Fitting a nanobody to a small heat shock protein domain

An exposed stretch of beta strand poses a mixed chemical problem. Its backbone offers hydrogen bonds that demand precise geometry, while its side chains place greasy and charged groups close together. A binder must cover the former without stranding the latter away from water. The site here, on an SHSP domain-containing protein from unclassified Planctomycetota, was built largely of strands and carried several acidic residues.

Target sequence: MTDIMHRVLHSSFSTGQKPPDWVPAVDISEMCDHWEVIVELAGVRHDDIEVYTENRHLTITGWRHDPSSPEKVRLHQMEIEQGQFRRRVLLPAGVDEDAITARYRDGLLRVRIPKH

Starting nanobody: QVQLVESGGGLVQAGGSLRLSCAVSGRSLINGVAGWFRQAPGKEREFVATIYMRDGSTLYADSVKGRFTISRDTAKNMVFLQMNSLKIEDTALYYCAVRQSLIPNFRFDPRRYHYWGQGTQVTVSS

Modelled complex:
């Protein structure tokens, strides 16, 4: 038990990867000439999103700030996740990575991934 | 394999001009962010200028605004830094850096760039 727990904890630290505070929901659809990745980021500002590709992965990362009023006097229920988010999606084979585009509107990030 | 080759550095008198070039091979930069960073002896690497290759949008460090201009040639996969009105304080090793980005936030942060050149020296004399 102790040795296994040390390996798990050590592996997390040795990779240098911190888990995000939350992981956004993602839908992936395939069309005849492209794929579309839709990421749910309600309440996230455009300036707080970063989207990039590296090593055949699409990475979506950023921050969602506390959506609640600073004037609140009590919390009765708190379920909306906040803080750092990160989601990675493996790019399918046969995609034109140089033609990938993204747009953000109404709390939805839409990434278009053309096929060759 | 992505490779970056800087050129155009050298010795120049204060008030003079230099133009740096960065040729990127091994990957198209159409969805890339390219930047120039510099490091003077004994100091940390600092942001100078960045350009998003898709739309040409730029961001400059306050210390170089109005004197330096970053530009691009997307077809040739090249990035340039025109440095005018050079000051002694601009003396540094200048690095070109790139990354792929679809939403190019946080462009000032060198930790967000994955590919770097070896640098070209700019020395400004009085």
């Amino acid at each position: 038990m102790t040795d296994i727990m040390h390996r798990v904890l050590h592996s997390s630290f040795s990779t240098g990867q911190k888990p995000p505070d939350w992981v956004p929901a993602v839908d992936i659809s395939e069309m005849c000439d492209h794929w579309e990745v839709i990421v749910e980021l309600a309440g996230v500002r455009h300036d707080d999103i970063e989207v990039y590709t590296e090593n055949r992965h699409l990475t979506i990362t950023g921050w969602r700030h506390d959506p609640s009023s600073p004037e609140k006097v009590r919390l009765h229920q708190m379920e909306i996740e906040q803080g750092q988010f990160r989601r990675r999606v493996l790019l399918p084979a046969g995609v034109d990575e140089d033609a990938i585009t993204a747009r953000y509107r109404d709390g939805l990030l839409r990434v278009r991934i053309p096929k060759h | 394999q992505v490779q970056l080759v800087e050129s155009g550095g050298g010795l120049v008198q204060a008030g003079g001009s230099l133009r740096l070039s960065c040729a990127v091979s091994g990957r198209s930069l159409i969805n890339g962010v390219a930047g120039w960073f510099r490091q003077a002896p004994g100091k940390e690497r600092e942001f100078v200028a960045t350009i998003y290759m898709r739309d040409g949008s730029t961001l400059y460090a306050d210390s170089v605004k109005g004197r330096f201009t970053i530009s691009r040639d997307t077809a040739k996969n090249m990035v340039f830094l025109q440095m005018n009105s050079l000051k002694i304080e601009d003396t540094a090793l200048y690095y070109c850096a790139v990354r792929q980005s679809l939403i190019p936030n946080f462009r000032f942060d060198p930790r967000r760039y994955h590919y770097w050149g070896q640098g070209t020296q700019v020395t400004v004399s009085s």

All structures and binding outcomes below came from computational prediction, and none was measured. Residues are numbered sequentially along each chain, without an antibody numbering scheme.

At the start, the binder's CDR3 lay along target residues H46 to V51, with L102 pairing backbone to backbone with target V51. The binder's CDR1 and CDR2 reached target D98 and I100. Each variant was built on the best design so far, the incumbent, and compared with it.

1. The H to Y mutant at position 114, in CDR3, was predicted to bind less avidly than the incumbent. H114 had made no steady contact, yet with tyrosine the binder could not be placed confidently. No lost contact explained this, though the larger ring may have disturbed the loop. The swap was dropped.

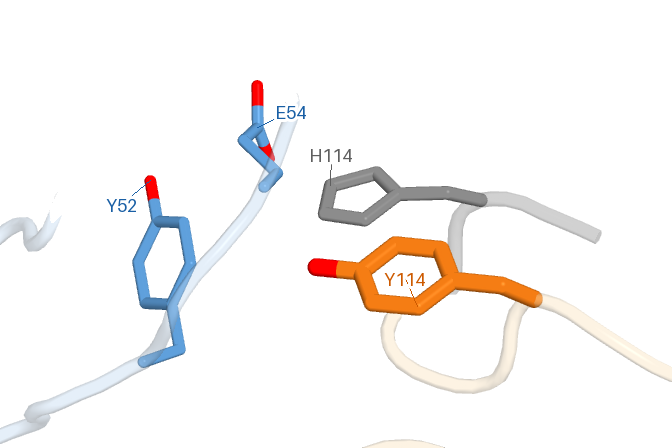
H to Y at position 114 near target Y52 and E54, with the old side chain gray, the new one orange and target residues blue. The close-ups each come from a single predicted structure, whose polar contacts are dashed; the description keeps to bonds found in a majority of the models.

2. When N to E was introduced at position 31, in CDR1, the predicted verdict for binding was impairment. N31 had hydrogen bonded to the backbone of target D98 and I100, and the variant had no reliable pose. Glutamate cannot donate hydrogen bonds as an amide does, and it probably met repulsion from target E97 and D98. N31 stayed.

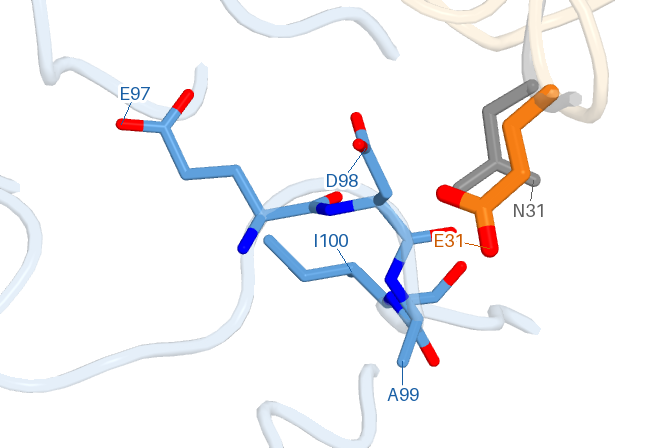
N to E at position 31, laid onto the earlier pose beside target E97, D98, A99 and I100.

3. With S to D at position 101 and R to Y at position 112, both in CDR3, the modelled complex weakened. S101 had grazed target V51 and Y52, while R112 had packed against target E50 and formed a salt bridge with it. No convincing pose remained. Removing a positive charge and adding a negative one plausibly suited this acidic patch poorly, but the swaps could not be judged separately. Both were discarded.

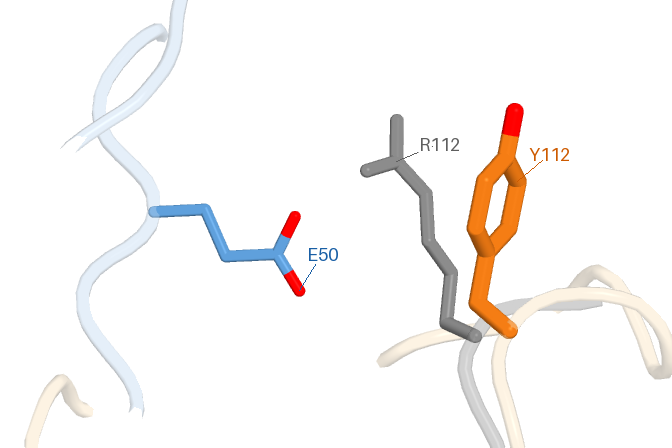
R to Y at position 112, laid onto the earlier pose beside target E50.

4. The R to S mutant at position 107, in CDR3, was expected to bind more avidly, and it became the incumbent. Neither side chain touched the target steadily. Elsewhere, binder N31 gained a hydrogen bond to the backbone of target E97, binder L102 packed against target Y52, and binder I103 reached target A102. The effect was presumably indirect, with the smaller residue letting the loop settle differently.

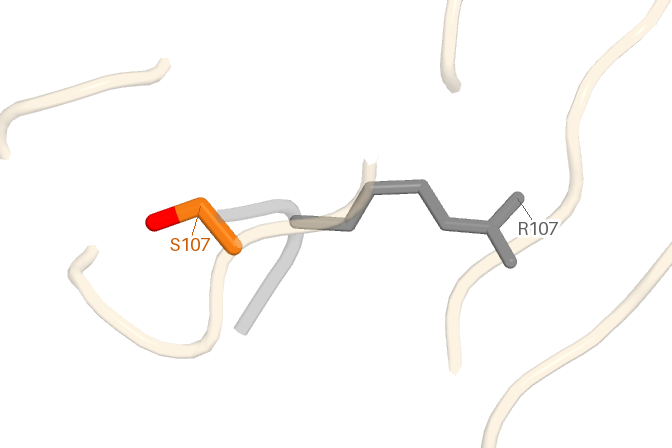
R to S at position 107, with the old binder laid onto the new pose and no target residue close enough to draw.

5. Once Q to L was introduced at position 100, in CDR3, the computed verdict was improvement. Glutamine had rested on target Y52, whereas leucine covered both Y52 and E54. Binder Y115 also gained a hydrogen bond to target E54, although binder I103 lost contact with target R103. A compact nonpolar side chain probably suited the aromatic ring and the glutamate's carbon stem. The swap was carried forward.

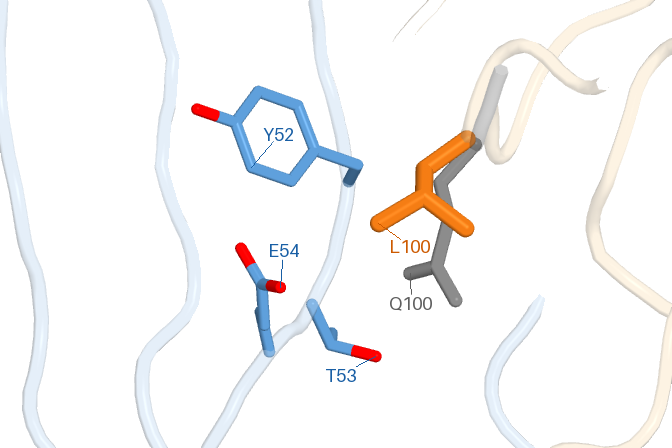
Q to L at position 100, beside target Y52, T53 and E54.

6. With P to D at position 104 and N to D at position 105, the predicted complex weakened greatly. In CDR3, P104 had only brushed target H46, but N105 had packed against it and hydrogen bonded to the backbone of target H46 and I49. The variant's placement was uncertain. Lost hydrogen bond donation, new negative charge near target D47 and the loss of proline's rigidity could each have contributed. Neither swap was kept.

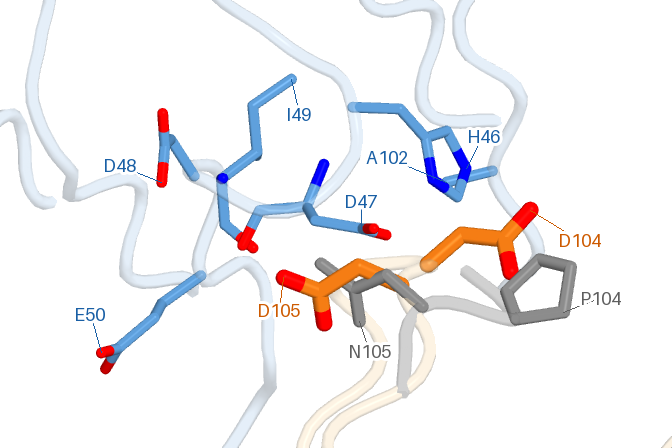
P to D at position 104 and N to D at position 105, laid onto the earlier pose beside target H46, D47, I49 and their neighbors.

7. The N to Y mutant at position 105 was predicted to bind far less avidly and was set aside. No trustworthy pose replaced the one in which asparagine had bonded to the backbone of target H46 and I49. Since this swap added no charge, it suggested that the size and hydrogen bonding geometry of the small amide mattered.

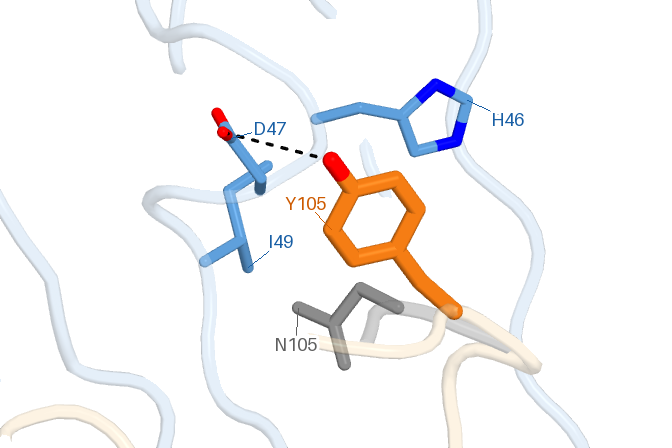
N to Y at position 105, beside target H46, D47 and I49.

8. When L to F was introduced at position 100, the predicted verdict was severe impairment. Leucine had packed against target Y52 and E54, but phenylalanine only skimmed target V51 and Y52. Binder N31 also lost its hydrogen bond to the backbone of target I100. Hydrophobicity alone was evidently insufficient, and the rigid ring probably could not sit as leucine had. L100 stayed.

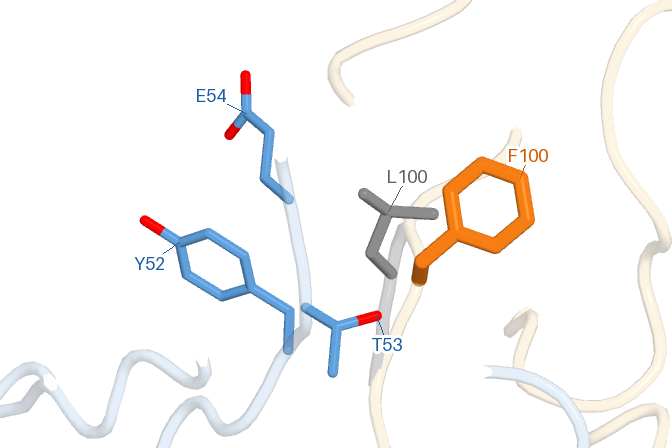
L to F at position 100, beside target Y52, T53 and E54.

9. Owing to N to H at position 105, the modelled complex weakened sharply. Histidine packed against target D47 but made neither of asparagine's backbone hydrogen bonds. Binder L100 and L102 lost packing on target E54 and Y52, respectively, and binder N31 let go of target I100. New contacts, including a salt bridge from binder R99 to target E50, did not compensate. Even a polar ring seemed unable to replace the amide, so N105 remained.

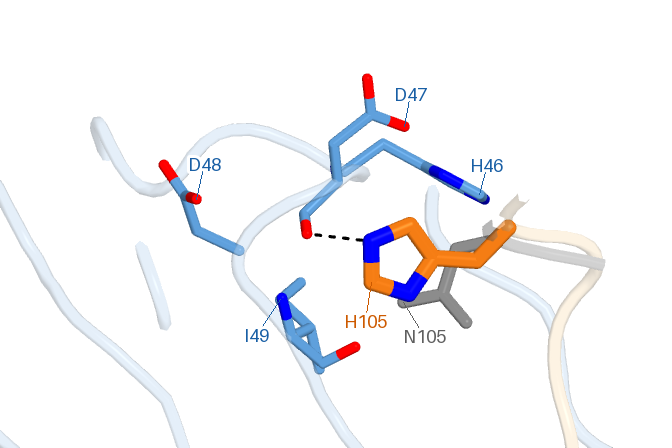
N to H at position 105, beside target H46, D47, D48 and I49.

10. The mutant combining F to I at position 106 with R to G at position 112 was expected to bind far less avidly. F106 had lain at the fringe of target D47, and R112 had formed the salt bridge to target E50. No dependable pose emerged. Losing the bridge was a plausible cause, but either swap might also have unsettled CDR3. Both were dropped.

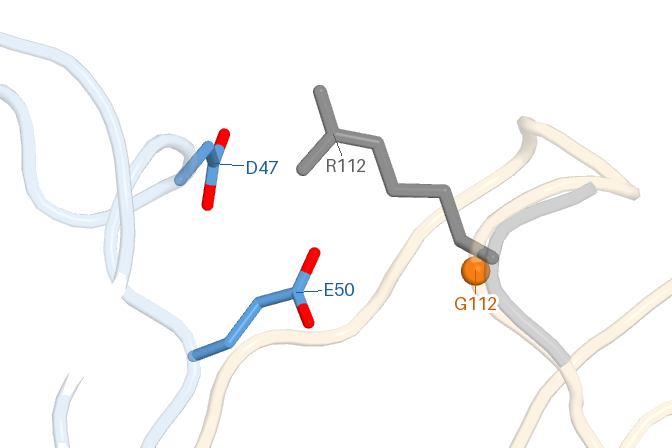
R to G at position 112, laid onto the earlier pose beside target D47 and E50.

11. When I to S at position 103 and Y to S at position 115 were introduced in CDR3, the computed verdict was severe impairment. I103 had nestled among target H46, I49, V51 and A102, while Y115 had hydrogen bonded to target E54. The variant could not be positioned with confidence. Serine was probably too small and polar for the first role and too short for the second, though the separate costs were unknown. The incumbent stood.

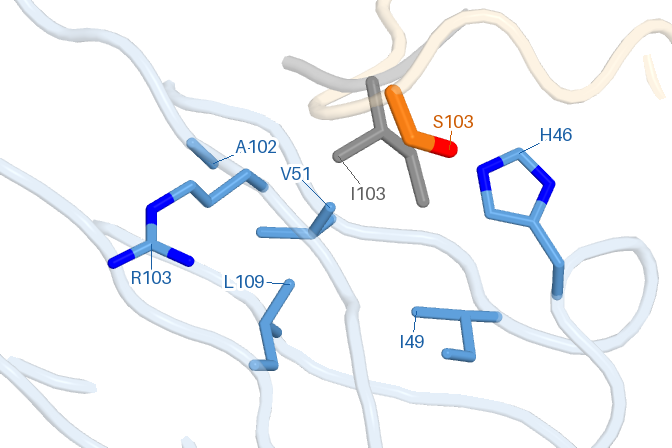
I to S at position 103, laid onto the earlier pose among target H46, I49, V51, A102, R103 and L109.

12. Owing to L to M at position 102, the predicted complex weakened. Methionine kept the backbone pairing with target V51 and packing on V51, Y52 and I100, but traded target A102 for T53 and L58. Binder R54 and R99 gained polar contacts, while binder L100 lost target E54, binder I103 lost target V51, and binder R112 lost its salt bridge. The longer, unbranched chain may have shifted the loop, loosening its neighbors. L102 was retained.

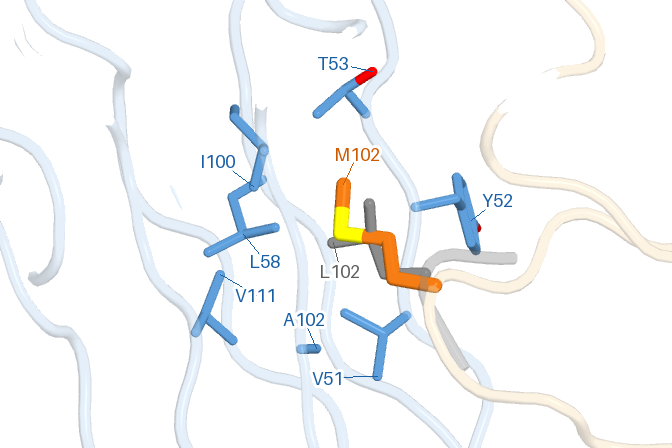
L to M at position 102, among target V51, Y52, T53, L58, I100, A102 and V111.

13. The S to K mutant at position 101 was predicted to bind far less avidly and was discarded. Serine had made only glancing contact with target V51 and Y52, yet lysine left no credible pose. Those contacts explained little. Aspartate here had also belonged to a weaker variant, so perhaps this spot beside the paired backbones tolerated charge or added bulk poorly.

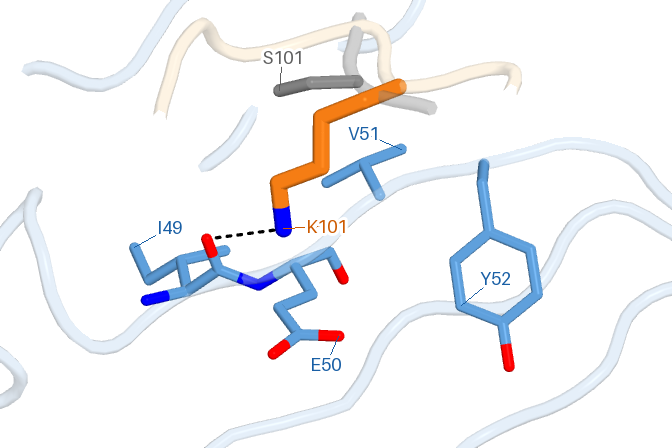
S to K at position 101, beside target I49, E50, V51 and Y52.

14. When H to Q was introduced at position 114, the predicted verdict was essentially no change. Both residues merely brushed target Y52. This peripheral position apparently accepted a similarly sized polar group more readily than it had accepted tyrosine. With nothing gained, H114 stayed.

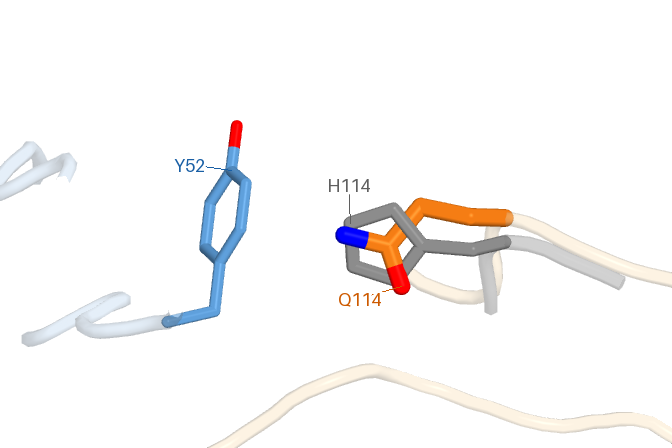
H to Q at position 114, beside target Y52.

15. With G to S at position 32 and I to L at position 103, the modelled complex strengthened. Position 32, in CDR1, made no steady contact either way. L103 kept isoleucine's packing on target H46, I49, V51 and A102 and extended it to target R103 and L109. Leucine's more distant branch may have filled this largely nonpolar pocket better, although serine might have helped by stiffening CDR1. The pair was carried forward, with the credit unresolved.

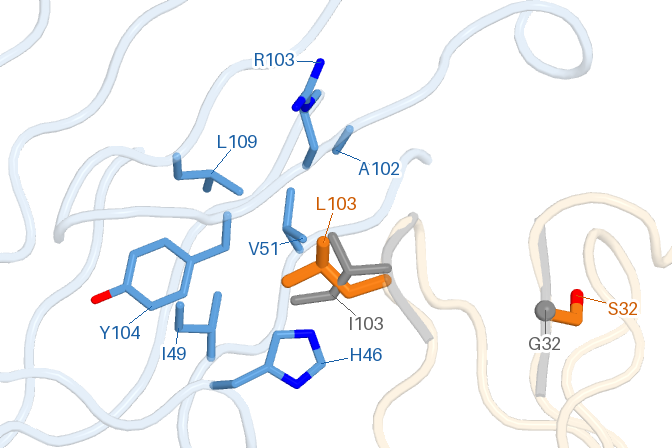
I to L at position 103 and G to S at position 32, with target H46, I49, V51, A102, R103, Y104 and L109.

16. The mutant combining V to I at position 33, in CDR1, with H to Q at position 114 was expected to bind about as well as the incumbent. Neither new residue held a steady contact, whereas H114 had grazed target Y52. Binder R99 gained a salt bridge to target E50, and binder N105 lost packing on target D47, with no evident net effect. Neither swap was adopted.

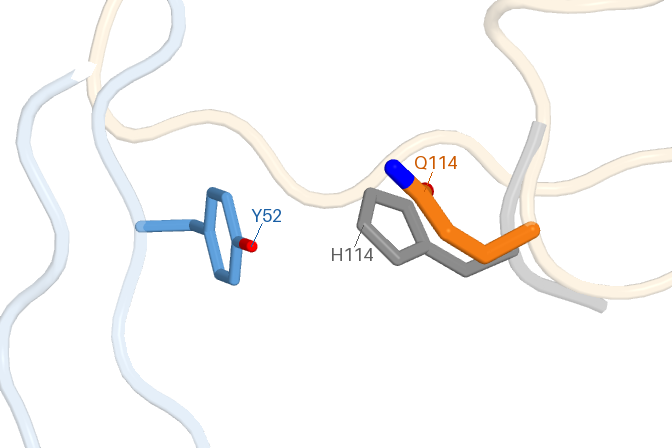
H to Q at position 114, near target Y52.

17. When L to I was introduced at position 29, in CDR1, the computed verdict was little or no change. Neither isomer contacted the target steadily, so moving the branch presumably had little bearing on the interface. L29 stayed.

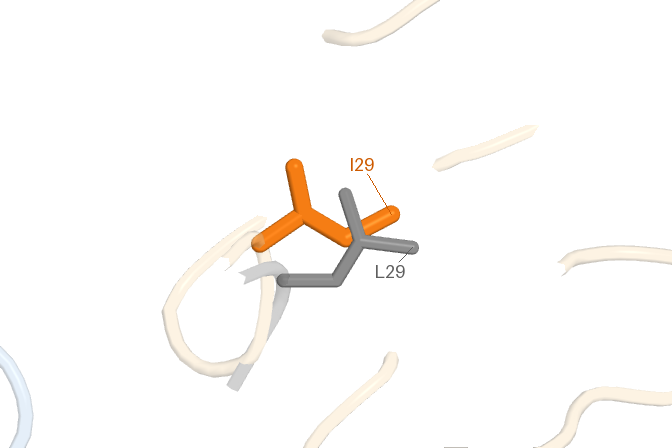
L to I at position 29, with no target residue close enough to draw.

The best design was therefore variant 15, carrying G to S at position 32, Q to L at position 100, I to L at position 103 and R to S at position 107. It was predicted to bind far better than the starting nanobody, with a confidently modelled interface.

Final nanobody: QVQLVESGGGLVQAGGSLRLSCAVSGRSLINSVAGWFRQAPGKEREFVATIYMRDGSTLYADSVKGRFTISRDTAKNMVFLQMNSLKIEDTALYYCAVRLSLLPNFSFDPRRYHYWGQGTQVTVSS

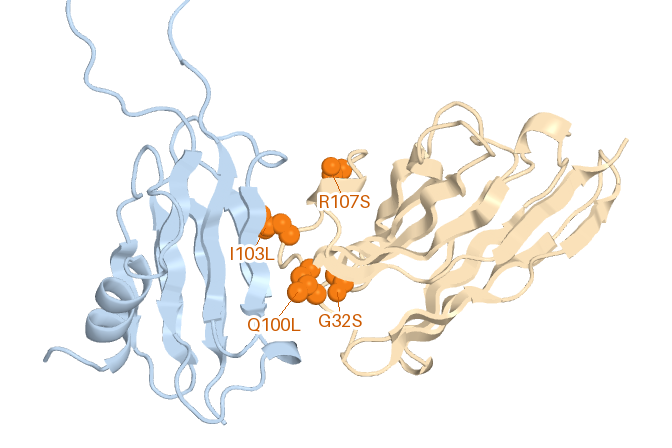
The whole final complex, with the target pale blue, the binder pale orange and side chains that differ from the start as orange spheres.

For this target, the predictions favored a CDR3 paired with the backbone of target V51 and lined with branched aliphatic side chains. Binder L100 covered target Y52 and E54, binder L102 packed between target V51, Y52, I100 and A102, and binder L103 filled the pocket around target I49, V51 and L109. Small amides suited the exposed backbone, with binder N105 bonding to target H46 and I49 and binder N31 to target E97 and I100. Binder R112 and Y115 supplied partners for target E50 and E54, though they were only ever replaced alongside other swaps. Serine was preferred at binder positions 101 and 107.

The predictions disfavored large rings at binder positions 100, 105 and 114, methionine at 102, lysine at 101, and acidic residues facing the target's own acids. Above all, they favored side chains that fitted closely while preserving the hydrogen bonds to the target's backbone.